Engineer: A loop glycine, met by several binder residues at once, marks the site on this target, a DUF1874 domain-containing protein from Pseudomonadota.

The target sequence is: MLYLINSPILTSYGDWQFSGPLTVAEAKSRLSNDFISAIGHQSGAAFLSALLDIEIPVNRIEINMKPGDSALVLRLKSRLPEGKVLTHDEMQQIPYELGWLVRVQ

The starting design, a 94-residue minibinder, is: GGGEELEELSISVEEDEFGDIVLVIVIRMPNDVILIKFPLNSYYPYMNIRELVEYAIEQLEERIEEDPDNERLREALEQLRERADEVIEEFESQ

The predicted pose of the binder on its target:
């Protein structure tokens, strides 16, 4: 299964690979049509939606990644501007990293 | 995602990735999203939720003056004006 998350939290013991940073193009090339959002914050969901140019809902769920599961990890490198209107295009200018987390075993 | 795509206004309180408690206003439109963020520890001593929403309206009006052909900003302003009271009441009832 492919998840979208905004923190690389390891919820179980196992073998994990966390790689990156990915470009947007690399992240898009790894996405499938059947992902599960596990982004619990409106700001993260809005940001990633703008970045990937797809609709990503807020979904406050606990996930337990199984062997073979992958996640795209959004990491904002800077706070979003305070009290300022941010449009789709302006959000893409905020420093970020995209990580790739795989549970191997 | 493969269900209805509707225009939606939300006001929420979140802990962001930097540990700040923030109020976030998100306006979702077909093929766009508008976001305004207020760190509560910086704004709450000075402004309540209604005042923050009114400030957001002012910020949208200012942006529309700078970019008058941007229909997405106008739609966002219309949604915020029409639904602010309802969304504030829902927020305060939680």
């Amino acid at each position: 299964m492919l998840y979208l998350i905004n923190s690389p939290i390891l919820t179980s013991y196992g073998d994990w690979q966390f790689s990156g940073p990915l470009t947007v193009a690399e992240a898009k090339s790894r996405l499938s049509n059947d992902f599960i959002s596990a982004i619990g914050h409106q700001s993260g969901a809005a940001f990633l939606s703008a970045l990937l140019d797809i609709e990503i809902p807020v979904n406050r769920i606990e996930i337990n990644m199984k062997p073979g599961d992958s996640a795209l990890v959004l990491r904002l490198k800077s706070r979003l501007p305070e009290g300022k209107v941010l449009t789709h295009d302006e959000m893409q200018q905020i420093p970020y990293e995209l990580g790739w987390l795989v549970r191997v075993q | 995602g493969g269900g209805e795509e509707l225009e939606e206004l939300s006001i929420s309180v979140e802990e962001d990735e930097f540990g700040d408690i923030v109020l976030v206003i998100v306006i979702r439109m077909p093929n766009d999203v508008i976001l305004i963020k207020f760190p509560l520890n910086s704004y709450y001593p000075y402004m309540n939720i209604r005042e923050l929403v009114e400030y957001a309206i002012e910020q949208l009006e200012e942006r529309i003056e700078e970019d008058p052909d941007n229909e997405r900003l106008r739609e966002a302003l219309e949604q915020l004006r029409e639904r602010a009271d309802e969304v504030i009441e829902e927020f305060e009832s939680q």

How do they fit together?

Analyst: None of these binders has been made or assayed, so every structure and outcome is a prediction. The glycine is the target's G83. The binder's third strand runs along that loop, with V33, L35 and K37 forming backbone hydrogen bonds to target H88, L86 and G83, respectively. Binder E14 meets target Q42 and S43 at the start of a helix, while binder D20 and R63 form salt bridges with target R79 and E90.

Engineer: Tell me whether R72→D, in the binder's second helix, affects binding.

Analyst: It doesn't appear to; predicted binding is about the same. Neither side chain has a lasting contact with the target, which may be why reversing the charge is tolerated. Binder E14 stops resting against target Q42, at no evident cost. The starting design remains the incumbent.

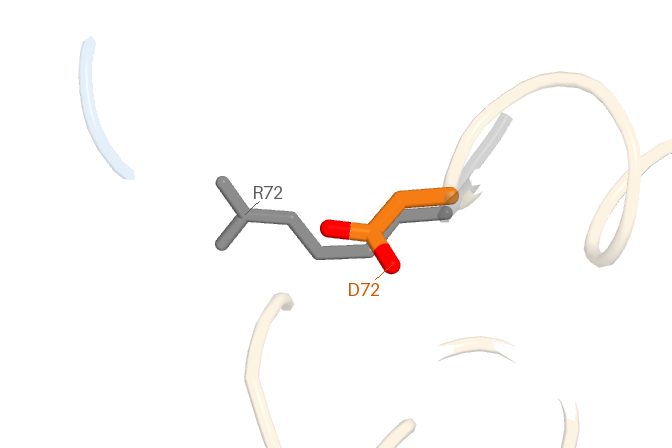
R72→D, with the old side chain gray and the new one orange; target residues, blue in close-ups, are too distant to be drawn here. These views use one predicted model apiece and draw its polar contacts as dashes; the text goes by what most predictions agree on, which may be fewer bonds.

Engineer: Is a candidate with D32→S and L35→I, both in the third strand, expected to keep, gain or lose binding?

Analyst: It is likely to lose a great deal. In the incumbent, D32 grazes target H88, and L35 nestles against target S43, L80 and M91. The candidate has no reliable placement on the target. Isoleucine branches closer to the backbone and may fit that largely greasy patch poorly, but either change could be responsible.

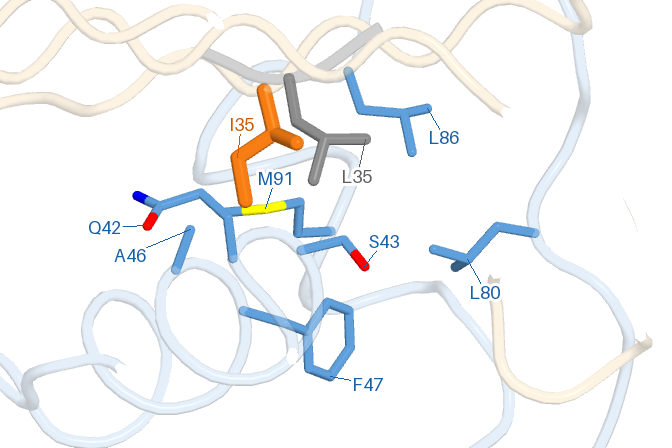
L35→I among target residues including S43, L80, L86 and M91.

Engineer: Would E17→F in a loop, with L35→I and K37→F in the third strand, make the binder better?

Analyst: Probably not; predicted binding is worse. The incumbent's E17 only brushes target L76, while L35 and K37 both lie against target L80. The modelled complex is now too uncertain to show whether either new ring finds a partner. L35→I again accompanies a loss, though it is not isolated.

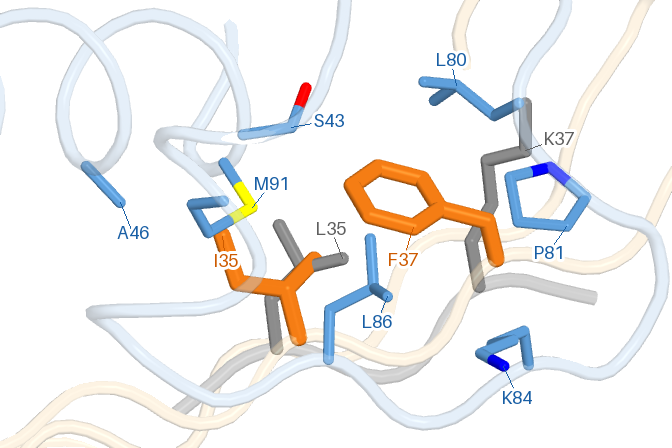
L35→I and K37→F, with target residues including S43, L80, P81 and M91.

Engineer: Tell me whether E14→L in the first strand, L35→Q in the third and Y55→T in the first helix affect binding.

Analyst: They seem to: predicted binding weakens sharply, and no dependable arrangement emerges. Leucine cannot make the side-chain hydrogen bonds that E14 offers target Q42 and S43. Glutamine brings a polar group to the position facing target L80 and M91, and threonine is much shorter than the tyrosine that reaches target G83. Any of these could contribute.

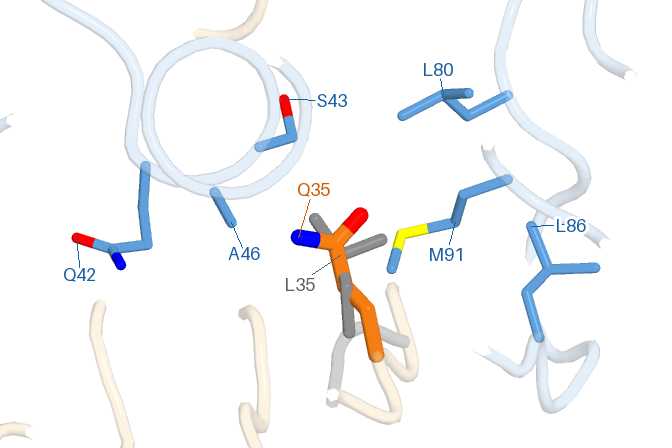
L35→Q, with target residues including S43, A46, L80 and M91.

Engineer: Should D32→N alone keep, gain or lose binding?

Analyst: It is likely to lose binding. Asparagine is about the size of aspartate but neutral, and with it the binder's position becomes uncertain. The carboxylate may matter near target H88, although the incumbent's faint contact there does little to explain the loss.

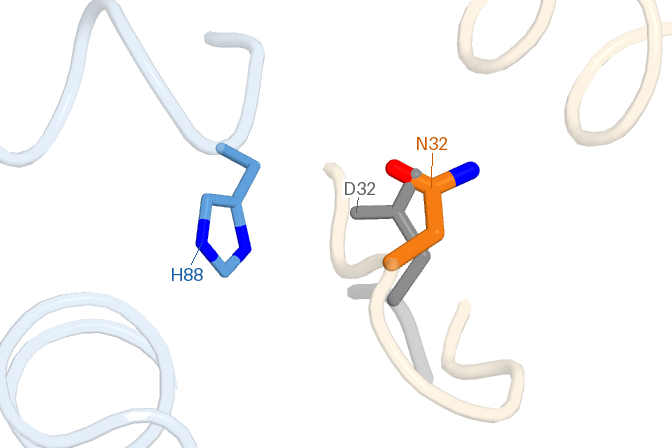
D32→N beside target H88.

Engineer: Would E14→Q make the binder better?

Analyst: Probably not; it looks far worse in the prediction. E14 lies against target H41 and Q42, and hydrogen-bonds to the backbone of Q42 and S43 and to the S43 side chain. With glutamine, no convincing complex forms. The start of a helix exposes backbone NH groups that suit a negative charge, so a neutral amide is plausibly a poor substitute despite its similar shape.

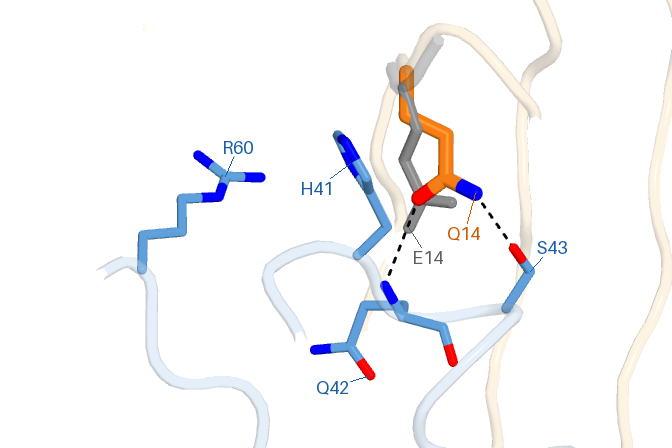
E14→Q, with target H41, Q42, S43 and R60.

Engineer: Tell me whether S10→T in the binder's first strand, with S42→P in one of its loops, affects binding.

Analyst: It seems to: predicted binding improves, and this candidate becomes the incumbent. S10 only skims target Q42, whereas threonine, with its extra methyl group, settles against it. Binder position 42 has no regular target contact before or after, though proline may stiffen the loop. Both changes carry forward, and their effects cannot be separated.

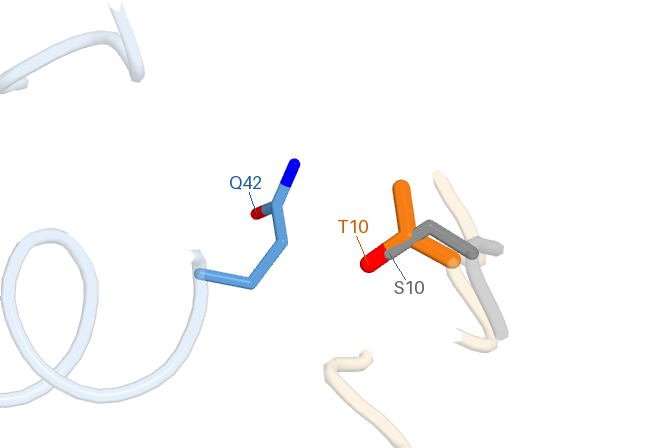
S10→T beside target Q42.

Engineer: Is L73→W, in the second helix, expected to keep, gain or lose binding?

Analyst: It is expected to lose heavily. Leucine hardly reaches target V85 and T87, and tryptophan presses against both, but binder V33 loses its contact with target A50. The bulky ring may nudge the binder out of its seat, so a fuller contact locally need not help overall.

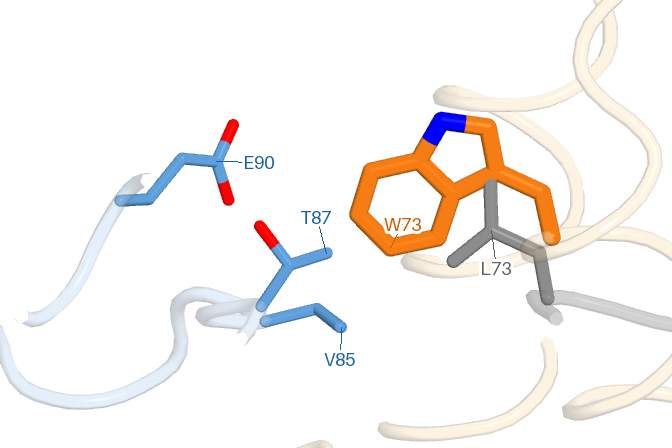
L73→W, with target V85, T87 and E90.

Engineer: Would K37→Y make the binder better?

Analyst: Probably not; modelled binding is much worse. K37 lies along target L80 and E82 while its backbone pairs with G83. The tyrosine candidate cannot be placed with confidence. A flexible, positive side chain may suit this spot beside an acidic residue better than a rigid ring, which also fits the earlier candidate containing K37→F.

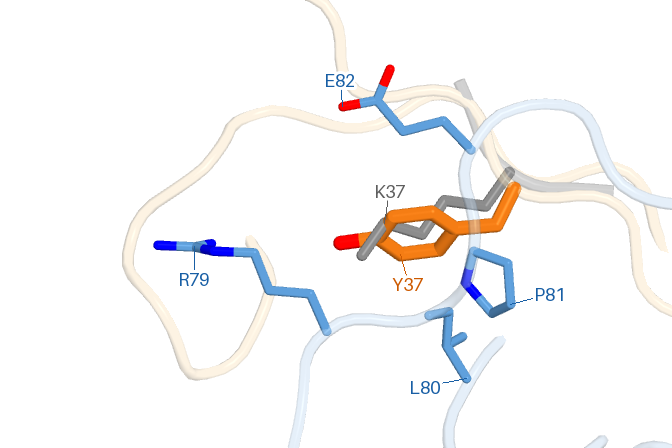
K37→Y, with target R79, L80, P81 and E82.

Engineer: Tell me whether F38→D, in the third strand, affects binding.

Analyst: It seems to: computed binding weakens greatly. F38 rests on target G83, where the lack of a side chain lets a ring approach the backbone. Aspartate leaves no trustworthy complex to inspect. It probably takes away that nonpolar cover and puts a negative charge near target E82.

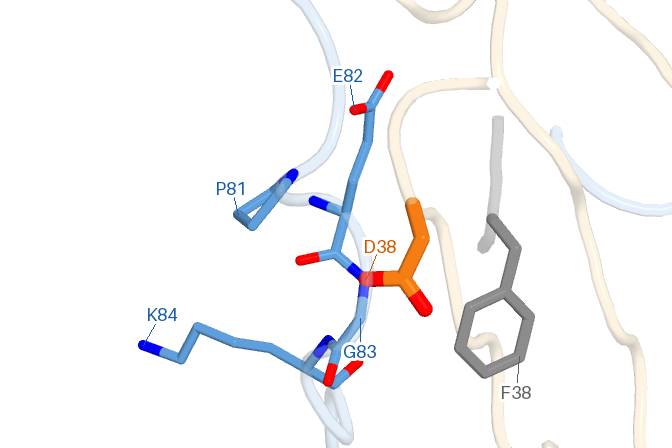
F38→D laid onto the earlier design's pose, with target P81, E82, G83 and K84.

Engineer: Should E14→L on its own keep, gain or lose binding?

Analyst: It is likely to lose by a wide margin. The binder again has no clear seat, and leucine has no polar group to replace the hydrogen bonds to target Q42 and S43. Together with E14→Q, this suggests that the start of that helix calls for the carboxylate itself.

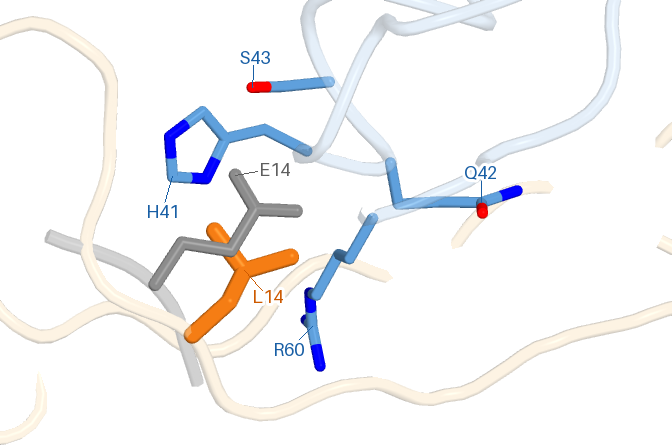
E14→L, with target H41, Q42, S43 and R60.

Engineer: Would Q59→V, in the first helix, make the binder better?

Analyst: Probably, yes; predicted binding improves, and V59 joins the incumbent. Glutamine only brushes target G83 and V85, while valine sits against K84, perhaps suiting the nonpolar stem of that lysine. Elsewhere, binder L35 gains contact with target L86. The gain comes even though binder R63 loses its hydrogen bond to the backbone of target V85 and binder D16 nears the like-charged target E82.

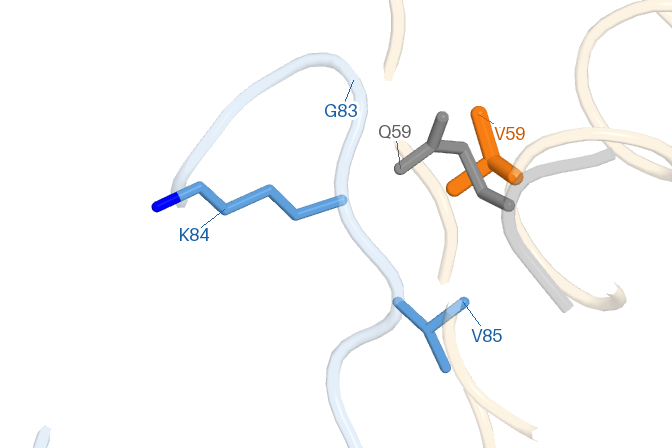
Q59→V, with target G83, K84 and V85.

Engineer: Tell me whether E14→K, with D32→V and P39→H in the third strand, affects binding.

Analyst: It seems to: expected binding falls steeply, and the new contacts cannot be read reliably. Lysine reverses the charge facing target Q42 and S43, valine removes the carboxylate near target H88, and histidine replaces a proline lying against target E82. The earlier changes make positions 14 and 32 suspects, but the blame cannot be divided.

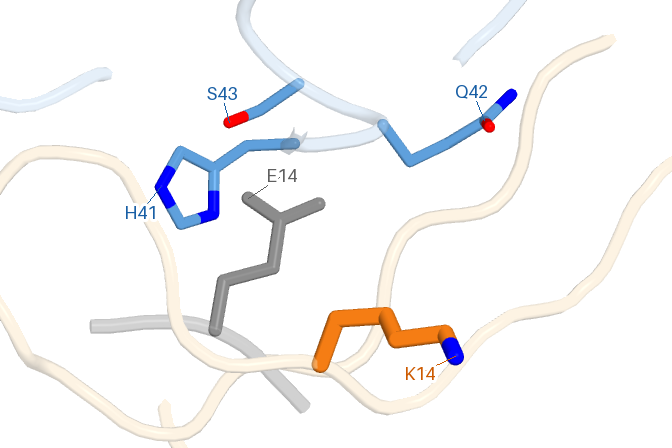
E14→K, with target H41, Q42 and S43.

Engineer: Is D32→A expected to keep, gain or lose binding?

Analyst: A large loss is likely. Alanine grazes target H88 much as aspartate does, while neighbouring binder V33 comes away from target A50. These contacts hardly account for so large a drop. Since asparagine also loses here, the carboxylate may help hold this end of the strand in position.

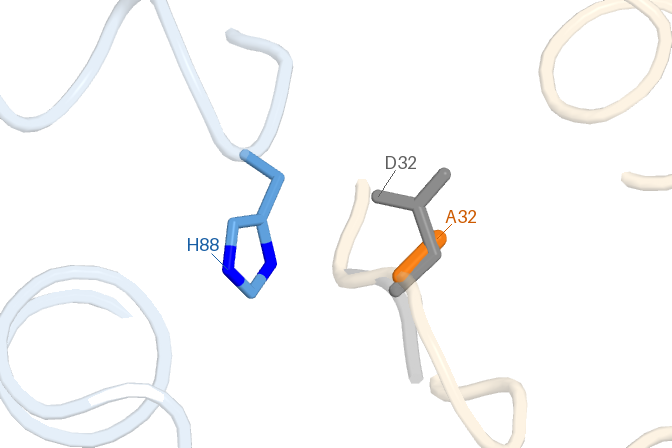
D32→A beside target H88.

Engineer: Would I36→V in the third strand, with L60→I in the first helix, make the binder better?

Analyst: Probably not; the prediction is far worse. Both positions touch target V85 before and after, so the contacts leave this unexplained. Trimming one side chain and moving the branch of the other may loosen the fit around V85, or between the binder's own strand and helix.

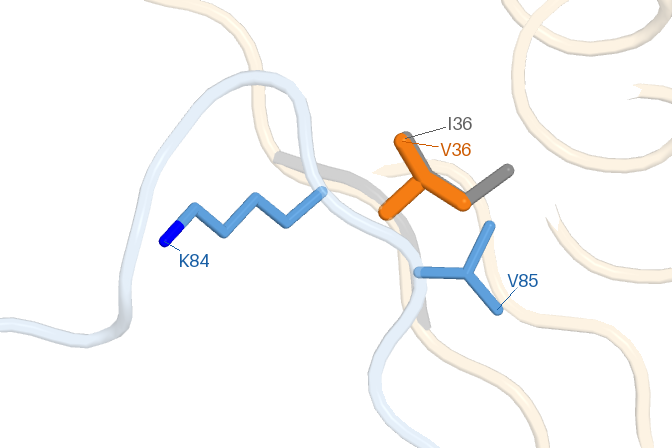
I36→V, with target K84 and V85.

Engineer: Tell me whether V87→R, in the binder's second helix, affects binding.

Analyst: It seems to: modelled binding improves, making this the incumbent. Neither valine nor arginine holds a contact with the target. Elsewhere, the backbone of binder E15 gains a hydrogen bond to target H41, and binder R63 regains its bond to the backbone of target V85. Arginine favors helices more than valine does, so the benefit may come indirectly through the fold.

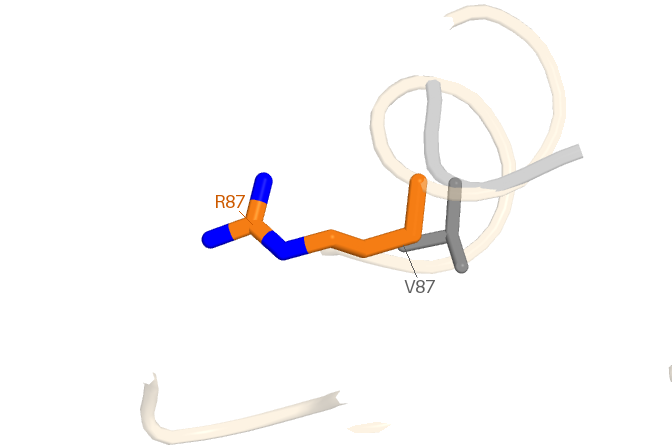
V87→R, with no target residue near enough to be drawn.

Engineer: Should E17→D in a loop, P39→G in the third strand and F91→V in the second helix keep, gain or lose binding?

Analyst: The candidate is likely to gain binding, and all three changes carry forward. E17 leans on target L76, whereas the shorter aspartate hydrogen-bonds to target N6. P39 rests against target E82, whereas glycine, which has the backbone NH that proline lacks, makes a backbone hydrogen bond to it. Binder position 91 stays out of the interface.

Binder F18 also spreads onto target L76 and K77, and binder I36 reaches target G83. In exchange, binder D16 loses a salt bridge to target R79, and binder E14 and L35 no longer pack against target Q42 and L86, respectively. No single change can take the credit.

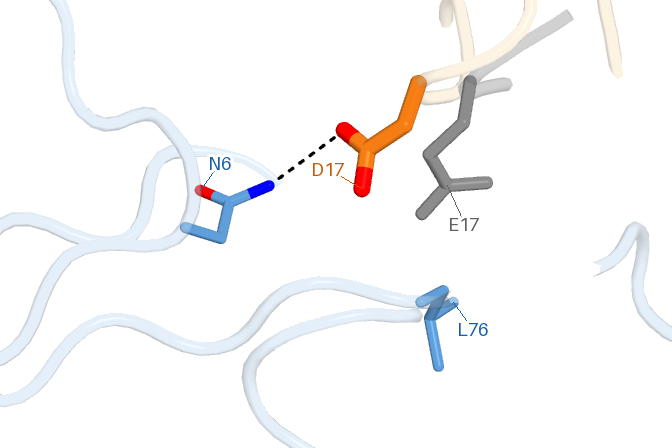
E17→D, with target N6 and L76.

Engineer: Which design is best overall?

Analyst: The incumbent, which is predicted to bind far better than the start. It carries S10→T, E17→D, P39→G, S42→P, Q59→V, V87→R and F91→V.

Its sequence is: GGGEELEELTISVEEDDFGDIVLVIVIRMPNDVILIKFGLNPYYPYMNIRELVEYAIEVLEERIEEDPDNERLREALEQLRERADERIEEVESQ

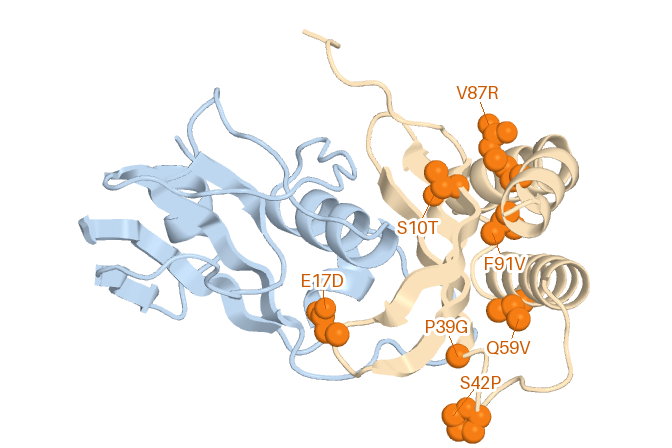
The whole final complex, with the target pale blue, the binder pale orange and the side chains that differ from the start as orange spheres.

Engineer: What does this target want from a binder?

Analyst: The predictions favor a strand whose backbone pairs with target G83, L86 and H88, lined with closely fitting nonpolar side chains. Binder V33 and L35 cover the patch around target A46, L80 and M91, binder I36 and L60 meet target V85, and binder F38 covers target G83.

They also favor well-placed charges: glutamate at binder position 14 for the start of the target helix, aspartate at 32, which in the best design hydrogen-bonds to the backbone of target H88, and lysine at 37, which there pairs with target E82. The salt bridges from binder D20 and R63 persist, though no candidate tests them.

Predicted gains accompany compact residues at the edges, such as binder T10, D17, G39 and V59, and also R87 away from the interface, with only V59 and R87 isolated. The predictions argue against neutralizing binder E14 or D32, putting an acid at 38 or placing bulky rings at 37 or 73, and they call for caution with even conservative swaps at 35, 36 and 60.